Side-chain changes in a nanobody designed against a Roadblock/LAMTOR2 protein

A lysine on a helix near the target's N-terminus stood out in the modelled site, where three aromatic side chains and a glutamate of the starting nanobody surrounded it. The target was a Roadblock/LAMTOR2 domain-containing protein from a Latescibacteria bacterium. All structures and outcomes were computed, and none was measured in a laboratory.

Target sequence: MEALEKALDILRNEAEAEGSMIVGRDGLTLSQVGAIGDVESIGALASNSLRSPQSLGEQLGNGGLVQVLMQFERGVVVVEPLTEDYVLVMVAGEDANIGMMRYALRKHKVDLIEALT

Starting nanobody: EVQLVESGGGQVETGGSLRLSCQASGSIDRIIFTAWFRQRPGKEREFVATISNRRGDETYGSSVKGRFTISRDNAKSTVYLQMNSLKPEDTAVYYCYAAMKGSESWGQGTQVTVSS

Structure prediction before any mutation:
């Protein structure tokens, strides 16, 4: 069990998320913890989800994309660039606490980036 | 490489307190975070608390939040776990853990026993 996996699981637990993963921009999974389902499909879809929001931000002159949060009828998905090569995906259910998810992300992001670079 | 040595374990009555120490040596500048894990009898090793090396941010497992405090003394290269309001359920071997890029280190563990 690697240090990256432990850092990711500590984040997941504090966020009260069901699952978290780190995915390459190529869609390949680097690390995963918790319950995510079909990791390869979800990783690829989440990684690809950054394109349209980035284009929207560019059109508005808002700079680089920081985070995409998707709230669904029965869950929440957060997709956040960590580095040029890696993206964090966090999945939570109906009882998601979005504030806690964002707080935990902000708190742990530096350690995750340091483990990747 | 990083070596970790725990100390401070022992036996204490319910409601009592103990302080565990984890002294790190070697390439300690490479540590990203230090953590405490524990293994209760018949259970898998579980997360207790962590402290980030750079930021000093603390995170606690739900079962110990409000009762345990993790802290760091950089001059002594030591991380502490202050355990207050101890319960029999806290009986476990407590392990110090250090995360580095691409590697990790564990201490040998120190036994904590909380009697009724």
């Amino acid at each position: 069990m690697e240090a990256l996996e432990k850092a990711l699981d500590i984040l997941r637990n504090e966020a009260e998320a069901e699952g978290s993963m780190i995915v390459g921009r190529d869609g390949l999974t680097l690390s995963q913890v918790g319950a995510i389902g079909d990791v390869e499909s979800i990783g690829a879809l989440a990684s690809n989800s950054l394109r349209s929001p980035q284009s929207l931000g560019e059109q508005l002159g808002n700079g680089g994309l920081v985070q995409v949060l998707m709230q669904f009828e029965r869950g929440v998905v957060v997709v956040e660039p960590l580095t040029e090569d890696y993206v964090l995906v966090m999945v939570a259910g109906e009882d998601a606490n979005i504030g806690m998810m964002r707080y935990a992300l902000r708190k742990h992001k530096v350690d995750l980036i340091e483990a990747l670079t | 490489e990083v070596q970790l040595v725990e100390s401070g374990g022992g036996q204490v009555e319910t409601g009592g307190s103990l302080r565990l120490s984890c002294q790190a040596s070697g390439s300690i500048d490479r540590i990203i975070f230090t953590a405490w894990f524990r293994q209760r009898p018949g259970k898998e090793r579980e997360f207790v608390a962590t402290i980030s090396n750079r930021r000093g941010d603390e995170t606690y497992g739900s079962s110990v939040k409000g009762r345990f405090t993790i802290s760091r003394d950089n001059a002594k290269s030591t991380v502490y776990l202050q355990m207050n309001s101890l319960k029999p359920e806290d009986t476990a071997v407590y392990y110090c853990y250090a995360a580095m890029k691409g590697s990790e280190s564990w201490g040998q563990g120190t036994q904590v026993t909380v009697s009724s």

Numbering is sequential along each chain and follows no antibody scheme. The site joined the target's N-terminal helix, including K6 and I10, to its C-terminal stretch from K107 to T117. Every change was made in the binder, and each variant was compared with the current lead, the best design up to that point.

Y97I seemed to hurt predicted binding severely and was dropped. The CDR3 tyrosine had rested against target K6, whereas the isoleucine variant could not be placed reliably. A broad ring may cover the lysine's aliphatic stem better than a short, branched side chain.

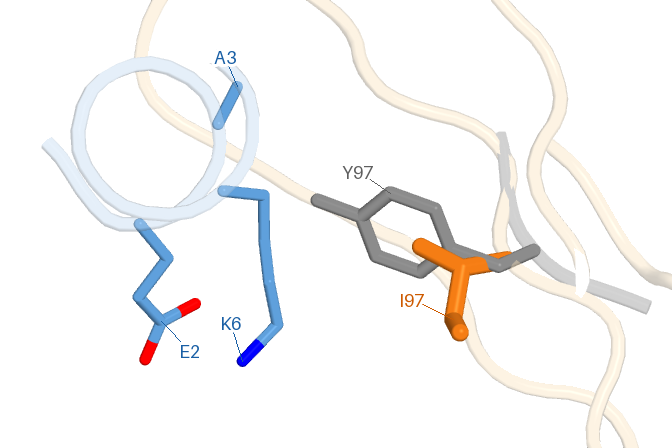
Y97I near target E2, A3 and K6, with the old side chain gray, the new one orange and target residues blue. Dashes in these pictures mark polar contacts in a single prediction; the description keeps to bonds found in a majority of the models.

When R54H was introduced, predicted binding improved, and the variant became the current lead. This CDR2 position traded a salt bridge with target E114 for contact with target V110, which binder R55 stopped touching. A shorter, largely neutral side chain may suit the surface around that valine.

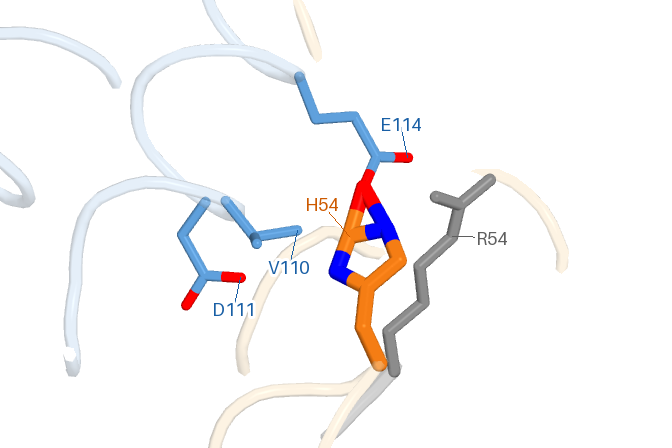
R54H beside target V110, D111 and E114.

K101S left the modelled strength of the interface about the same and was not kept. In CDR3, serine preserved the hydrogen bond to the backbone of target T117 but lost the lysine's packing there, suggesting that the long side chain added little.

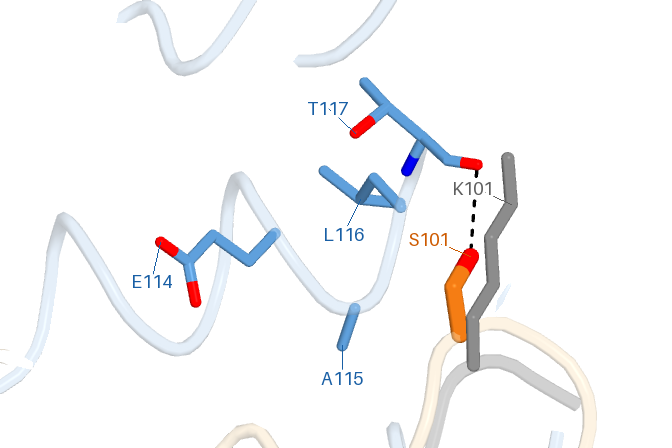
K101S near target E114 to T117.

With D57S, predicted binding went down, so the CDR2 aspartate stayed. Both residues lay against target K107, and binder T59 gained a hydrogen bond to target E14. Losing a negative charge near the lysine may have outweighed that gain in this background.

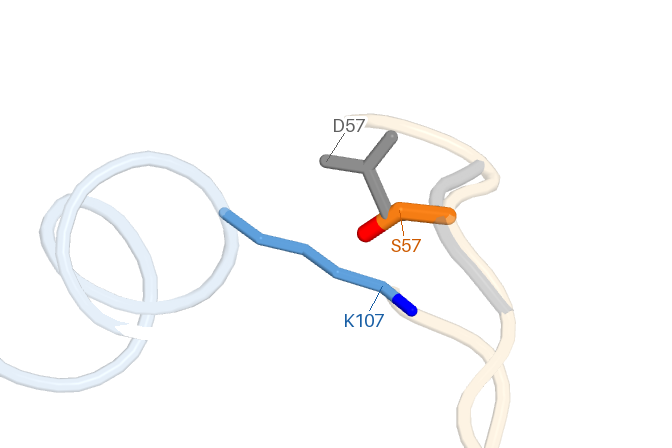
D57S beside target K107.

In the presence of E104W, computed binding appeared greatly diminished, and the change was discarded. The CDR3 glutamate had touched target E2 and formed a salt bridge with target K6. Tryptophan is bulky and cannot pair with that charge, which may explain why no dependable complex emerged.

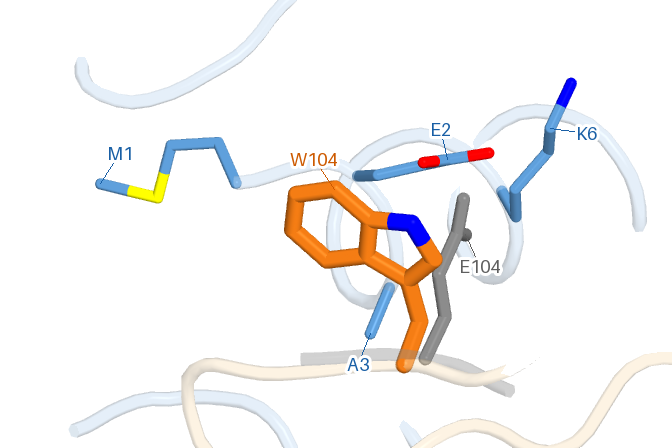
E104W near target M1, E2, A3 and K6.

Here A99G raised predicted binding and was carried forward. Both CDR3 residues only grazed target A3, and binder F33 lost its contact with target I10. These contacts did not explain the gain.

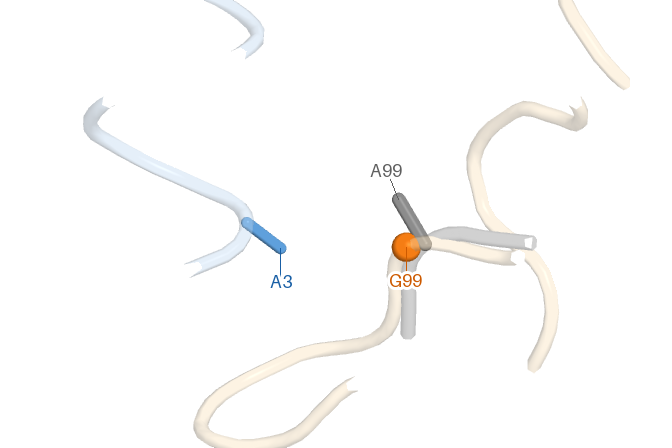
A99G beside target A3.

D57S, repeated on the new lead, again seemed to hurt predicted binding and was set aside. Contact with target K107 persisted, and binder H54 gained a hydrogen bond to target E114. Once more, an added hydrogen bond did not make a better design.

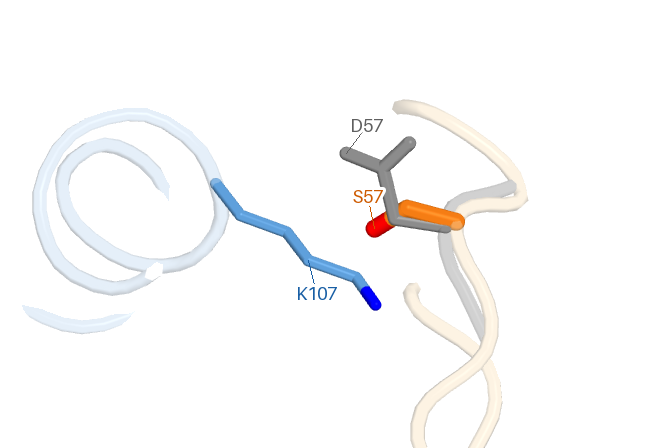
D57S with target K107.

When R55T was introduced, modelled binding improved, and threonine was retained. In the current lead, the CDR2 arginine had again leaned on target V110, which threonine only brushed. Removing a flexible positive side chain near target K107 may have mattered more than the lost packing.

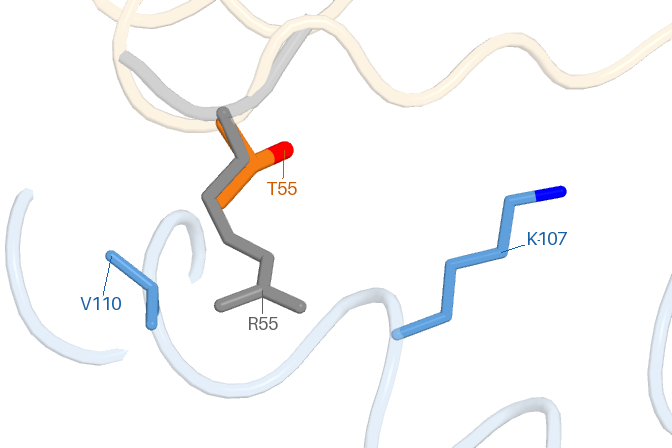
R55T near target K107 and V110.

S52G was predicted to weaken the interface sharply and was rejected. The CDR2 serine's hydrogen bond to target D111 disappeared, as did one from binder Y97 to the backbone of target A3. A small hydroxyl probably suits the aspartate, while glycine offers it no side-chain partner.

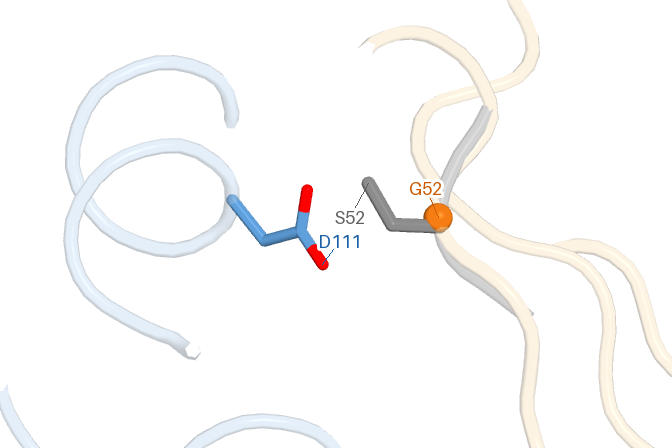
S52G beside target D111.

With I32T, S52L, T55A and D57S together, predicted binding fell steeply, and none was kept. The model found no trustworthy arrangement. In CDR1, I32 had covered target D111, E114 and A115. Shrinking it or losing the hydroxyl of binder S52 could have contributed, but their effects were not separated.

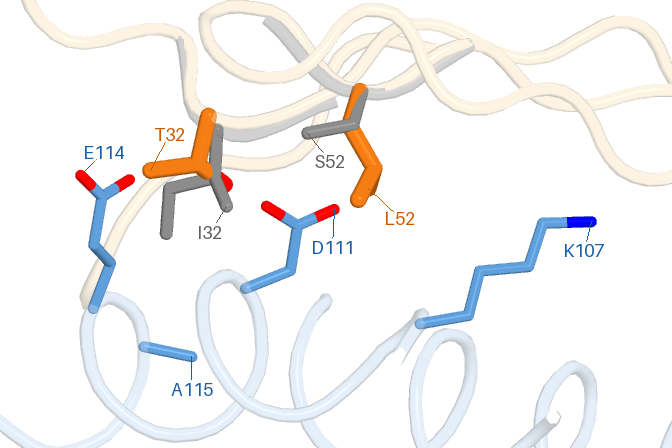
I32T and S52L, laid onto the earlier design's pose, near target K107, D111, E114 and A115.

In the presence of Y97V, expected binding appeared greatly diminished, and tyrosine stayed. It had contacted target K6 and hydrogen-bonded to the backbone of target A3. Valine, like isoleucine, lacks both ring and hydroxyl, and it too left the binder's placement uncertain.

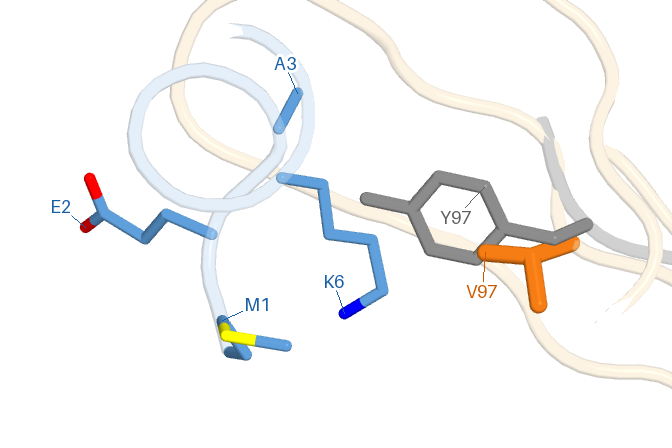
Y97V near target M1, E2, A3 and K6.

Here F33V, T59I, Y97A and K101L lowered predicted binding drastically and were abandoned, with no reliable complex obtained. The original residues had spanned the site: F33 met target A3 and A7, T59 bridged both helices, Y97 met target K6, and K101 reached target T117. Losing Y97 might have sufficed, given its earlier replacements.

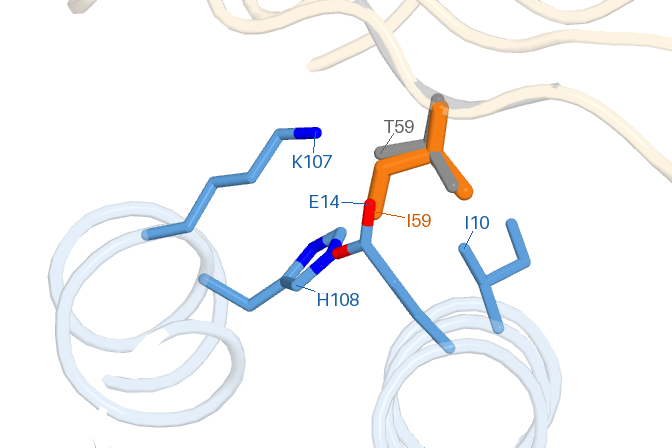
T59I, laid onto the earlier design's pose, near target I10, E14, K107 and H108.

T59L alone seemed to hurt predicted binding severely and was dropped. The CDR2 threonine had nestled against target I10, E14 and H108 while hydrogen-bonding to target K107 and H108. Leucine is larger and has no hydroxyl, either of which could explain the uncertain placement that followed.

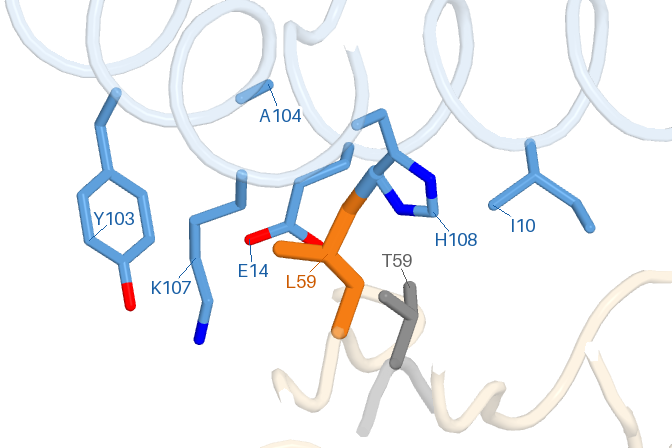
T59L among target I10, E14, K107 and H108.

When D29S, H54A, E58T and K101S were introduced, predicted binding improved, and all four entered the current lead. Position 29 in CDR1 had no stable target contact before or after. A54 only skimmed target V110, D111 and E114, and T58 kept the backbone hydrogen bond to target K107. S101 now lay against target A115 and hydrogen-bonded to the backbones of target A115 and T117. Binder E104 gained contact with target E2, while F33 lost its packing and Y97 its hydrogen bond at target A3. No single change could be credited, and K101S alone had earlier been neutral.

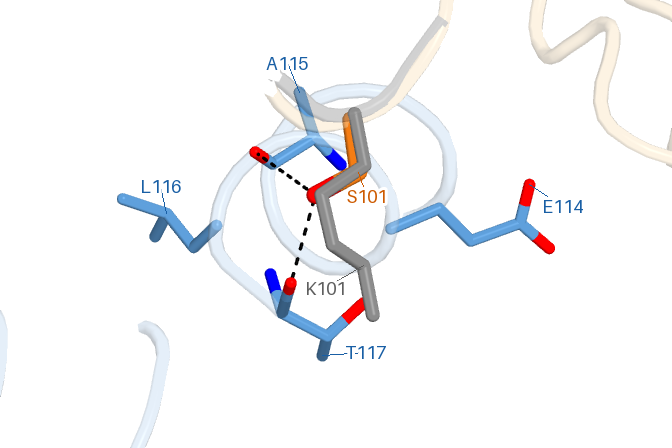
K101S beside target E114 to T117.

S29D, A54R, D57T and S101K were together predicted to weaken the interface greatly and were not adopted. R54 regained its salt bridge with target E114, T55 settled against target V110, and T57 still met target K107, but K101 lacked the serine's contacts with target A115. Restoring three starting residues, salt bridge included, did not make this combination competitive.

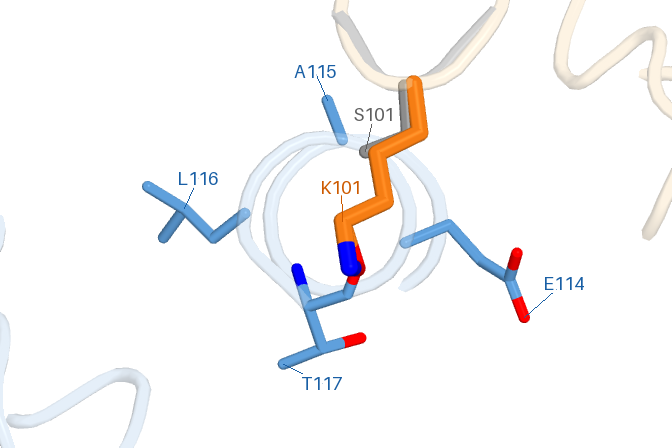
S101K beside target E114 to T117.

With S52G, G99D, S101R and G102S, computed binding went far down, and the current lead stood. The variant had no credible docked position. S52G, already damaging alone, removed the hydroxyl facing target D111, and the larger CDR3 residues may also have crowded target A3 and A115.

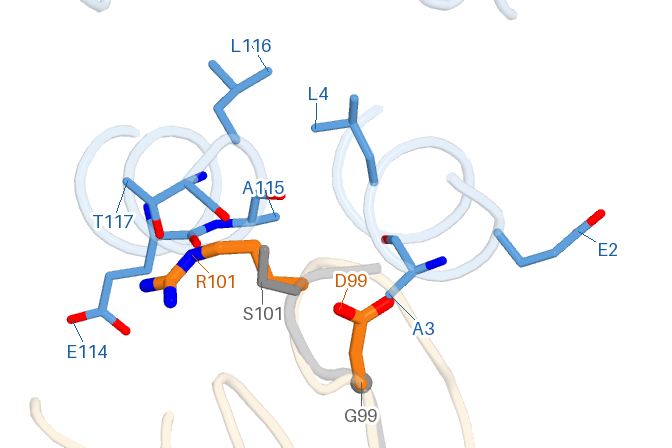
S101R and G99D, laid onto the earlier design's pose, near target E2 to L4 and E114 to T117.

In the presence of I32M, A54I, Y97D and S103A, predicted binding appeared much diminished, and the set was discarded. Its contacts could not be assigned reliably. Aspartate might have complemented target K6 in charge, but the missing ring at binder position 97 was again a plausible cause among several.

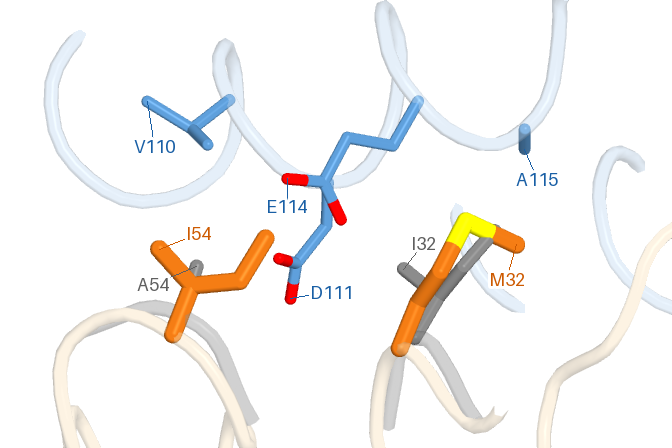
I32M and A54I, laid onto the earlier design's pose, near target V110, D111, E114 and A115.

Here D57S kept predicted binding about steady and was not adopted. Serine preserved the contact with target K107, as in its two unfavorable tests. The aspartate's value apparently depended on the surrounding sequence, in a way the contacts did not reveal.

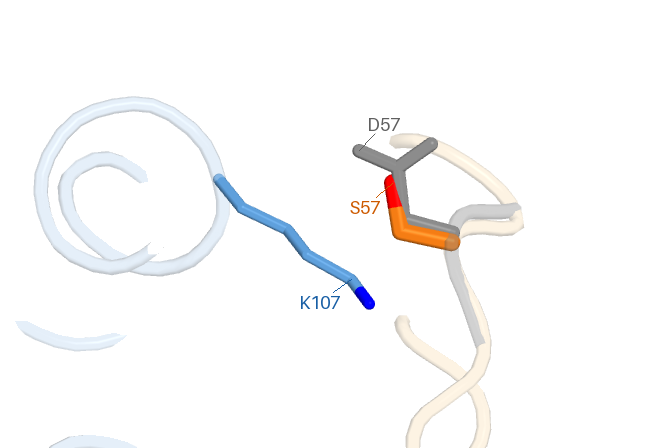
D57S next to target K107.

T58S, T59S, Y97N and G99D seemed to hurt predicted binding severely and were rejected, with the complex left uncertain. Serine kept the hydroxyl at position 59 but lacked the methyl group, possibly loosening the fit against target I10 and H108. Because the ring beside target K6 was also lost, the effect of T59S remained unknown.

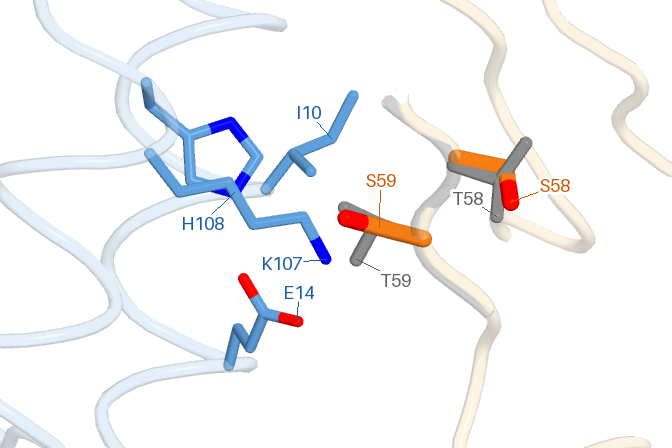
T59S and T58S, laid onto the earlier design's pose, near target I10, E14, K107 and H108.

The best design carried D29S, R54A, R55T, E58T, A99G and K101S relative to the start. It was predicted to bind far better, and its interface was modelled with confidence.

Final nanobody: EVQLVESGGGQVETGGSLRLSCQASGSISRIIFTAWFRQRPGKEREFVATISNATGDTTYGSSVKGRFTISRDNAKSTVYLQMNSLKPEDTAVYYCYAGMSGSESWGQGTQVTVSS

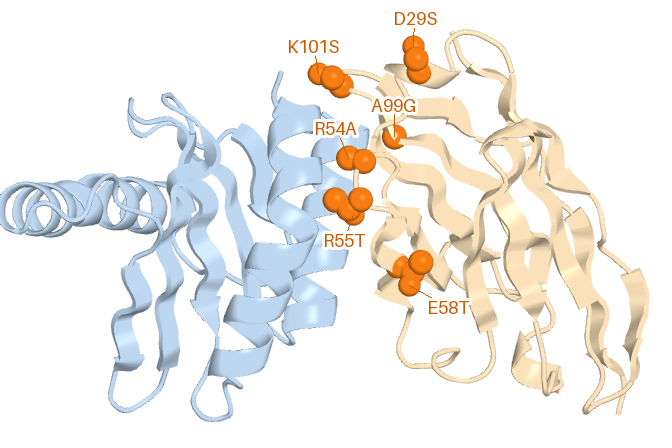
The final complex, with the target pale blue, the binder pale orange and side chains that differ from the start as orange spheres.

Against this target, the predictions favored tyrosine at binder position 97 and glutamate at 104, giving target K6 both a ring and a counter-charge. They also favored small hydroxyl residues at two CDR2 positions, with S52 facing target D111 and T59 spanning the helices. Aspartate was the safer choice at 57, although serine eventually matched it. Binder I32, F33, F37, F47, T50 and W106 supplied further packing, but none was tested alone.

Around these anchors, the predictions favored smaller, neutral residues in place of the arginines at 54 and 55, and glycine at 99. Serine at 29 and 101, alanine at 54 and threonine at 58 were supported only as a group. The changes to avoid were those that removed the ring at 97, put an uncharged bulky residue at 104, or took the hydroxyl from 52 or 59.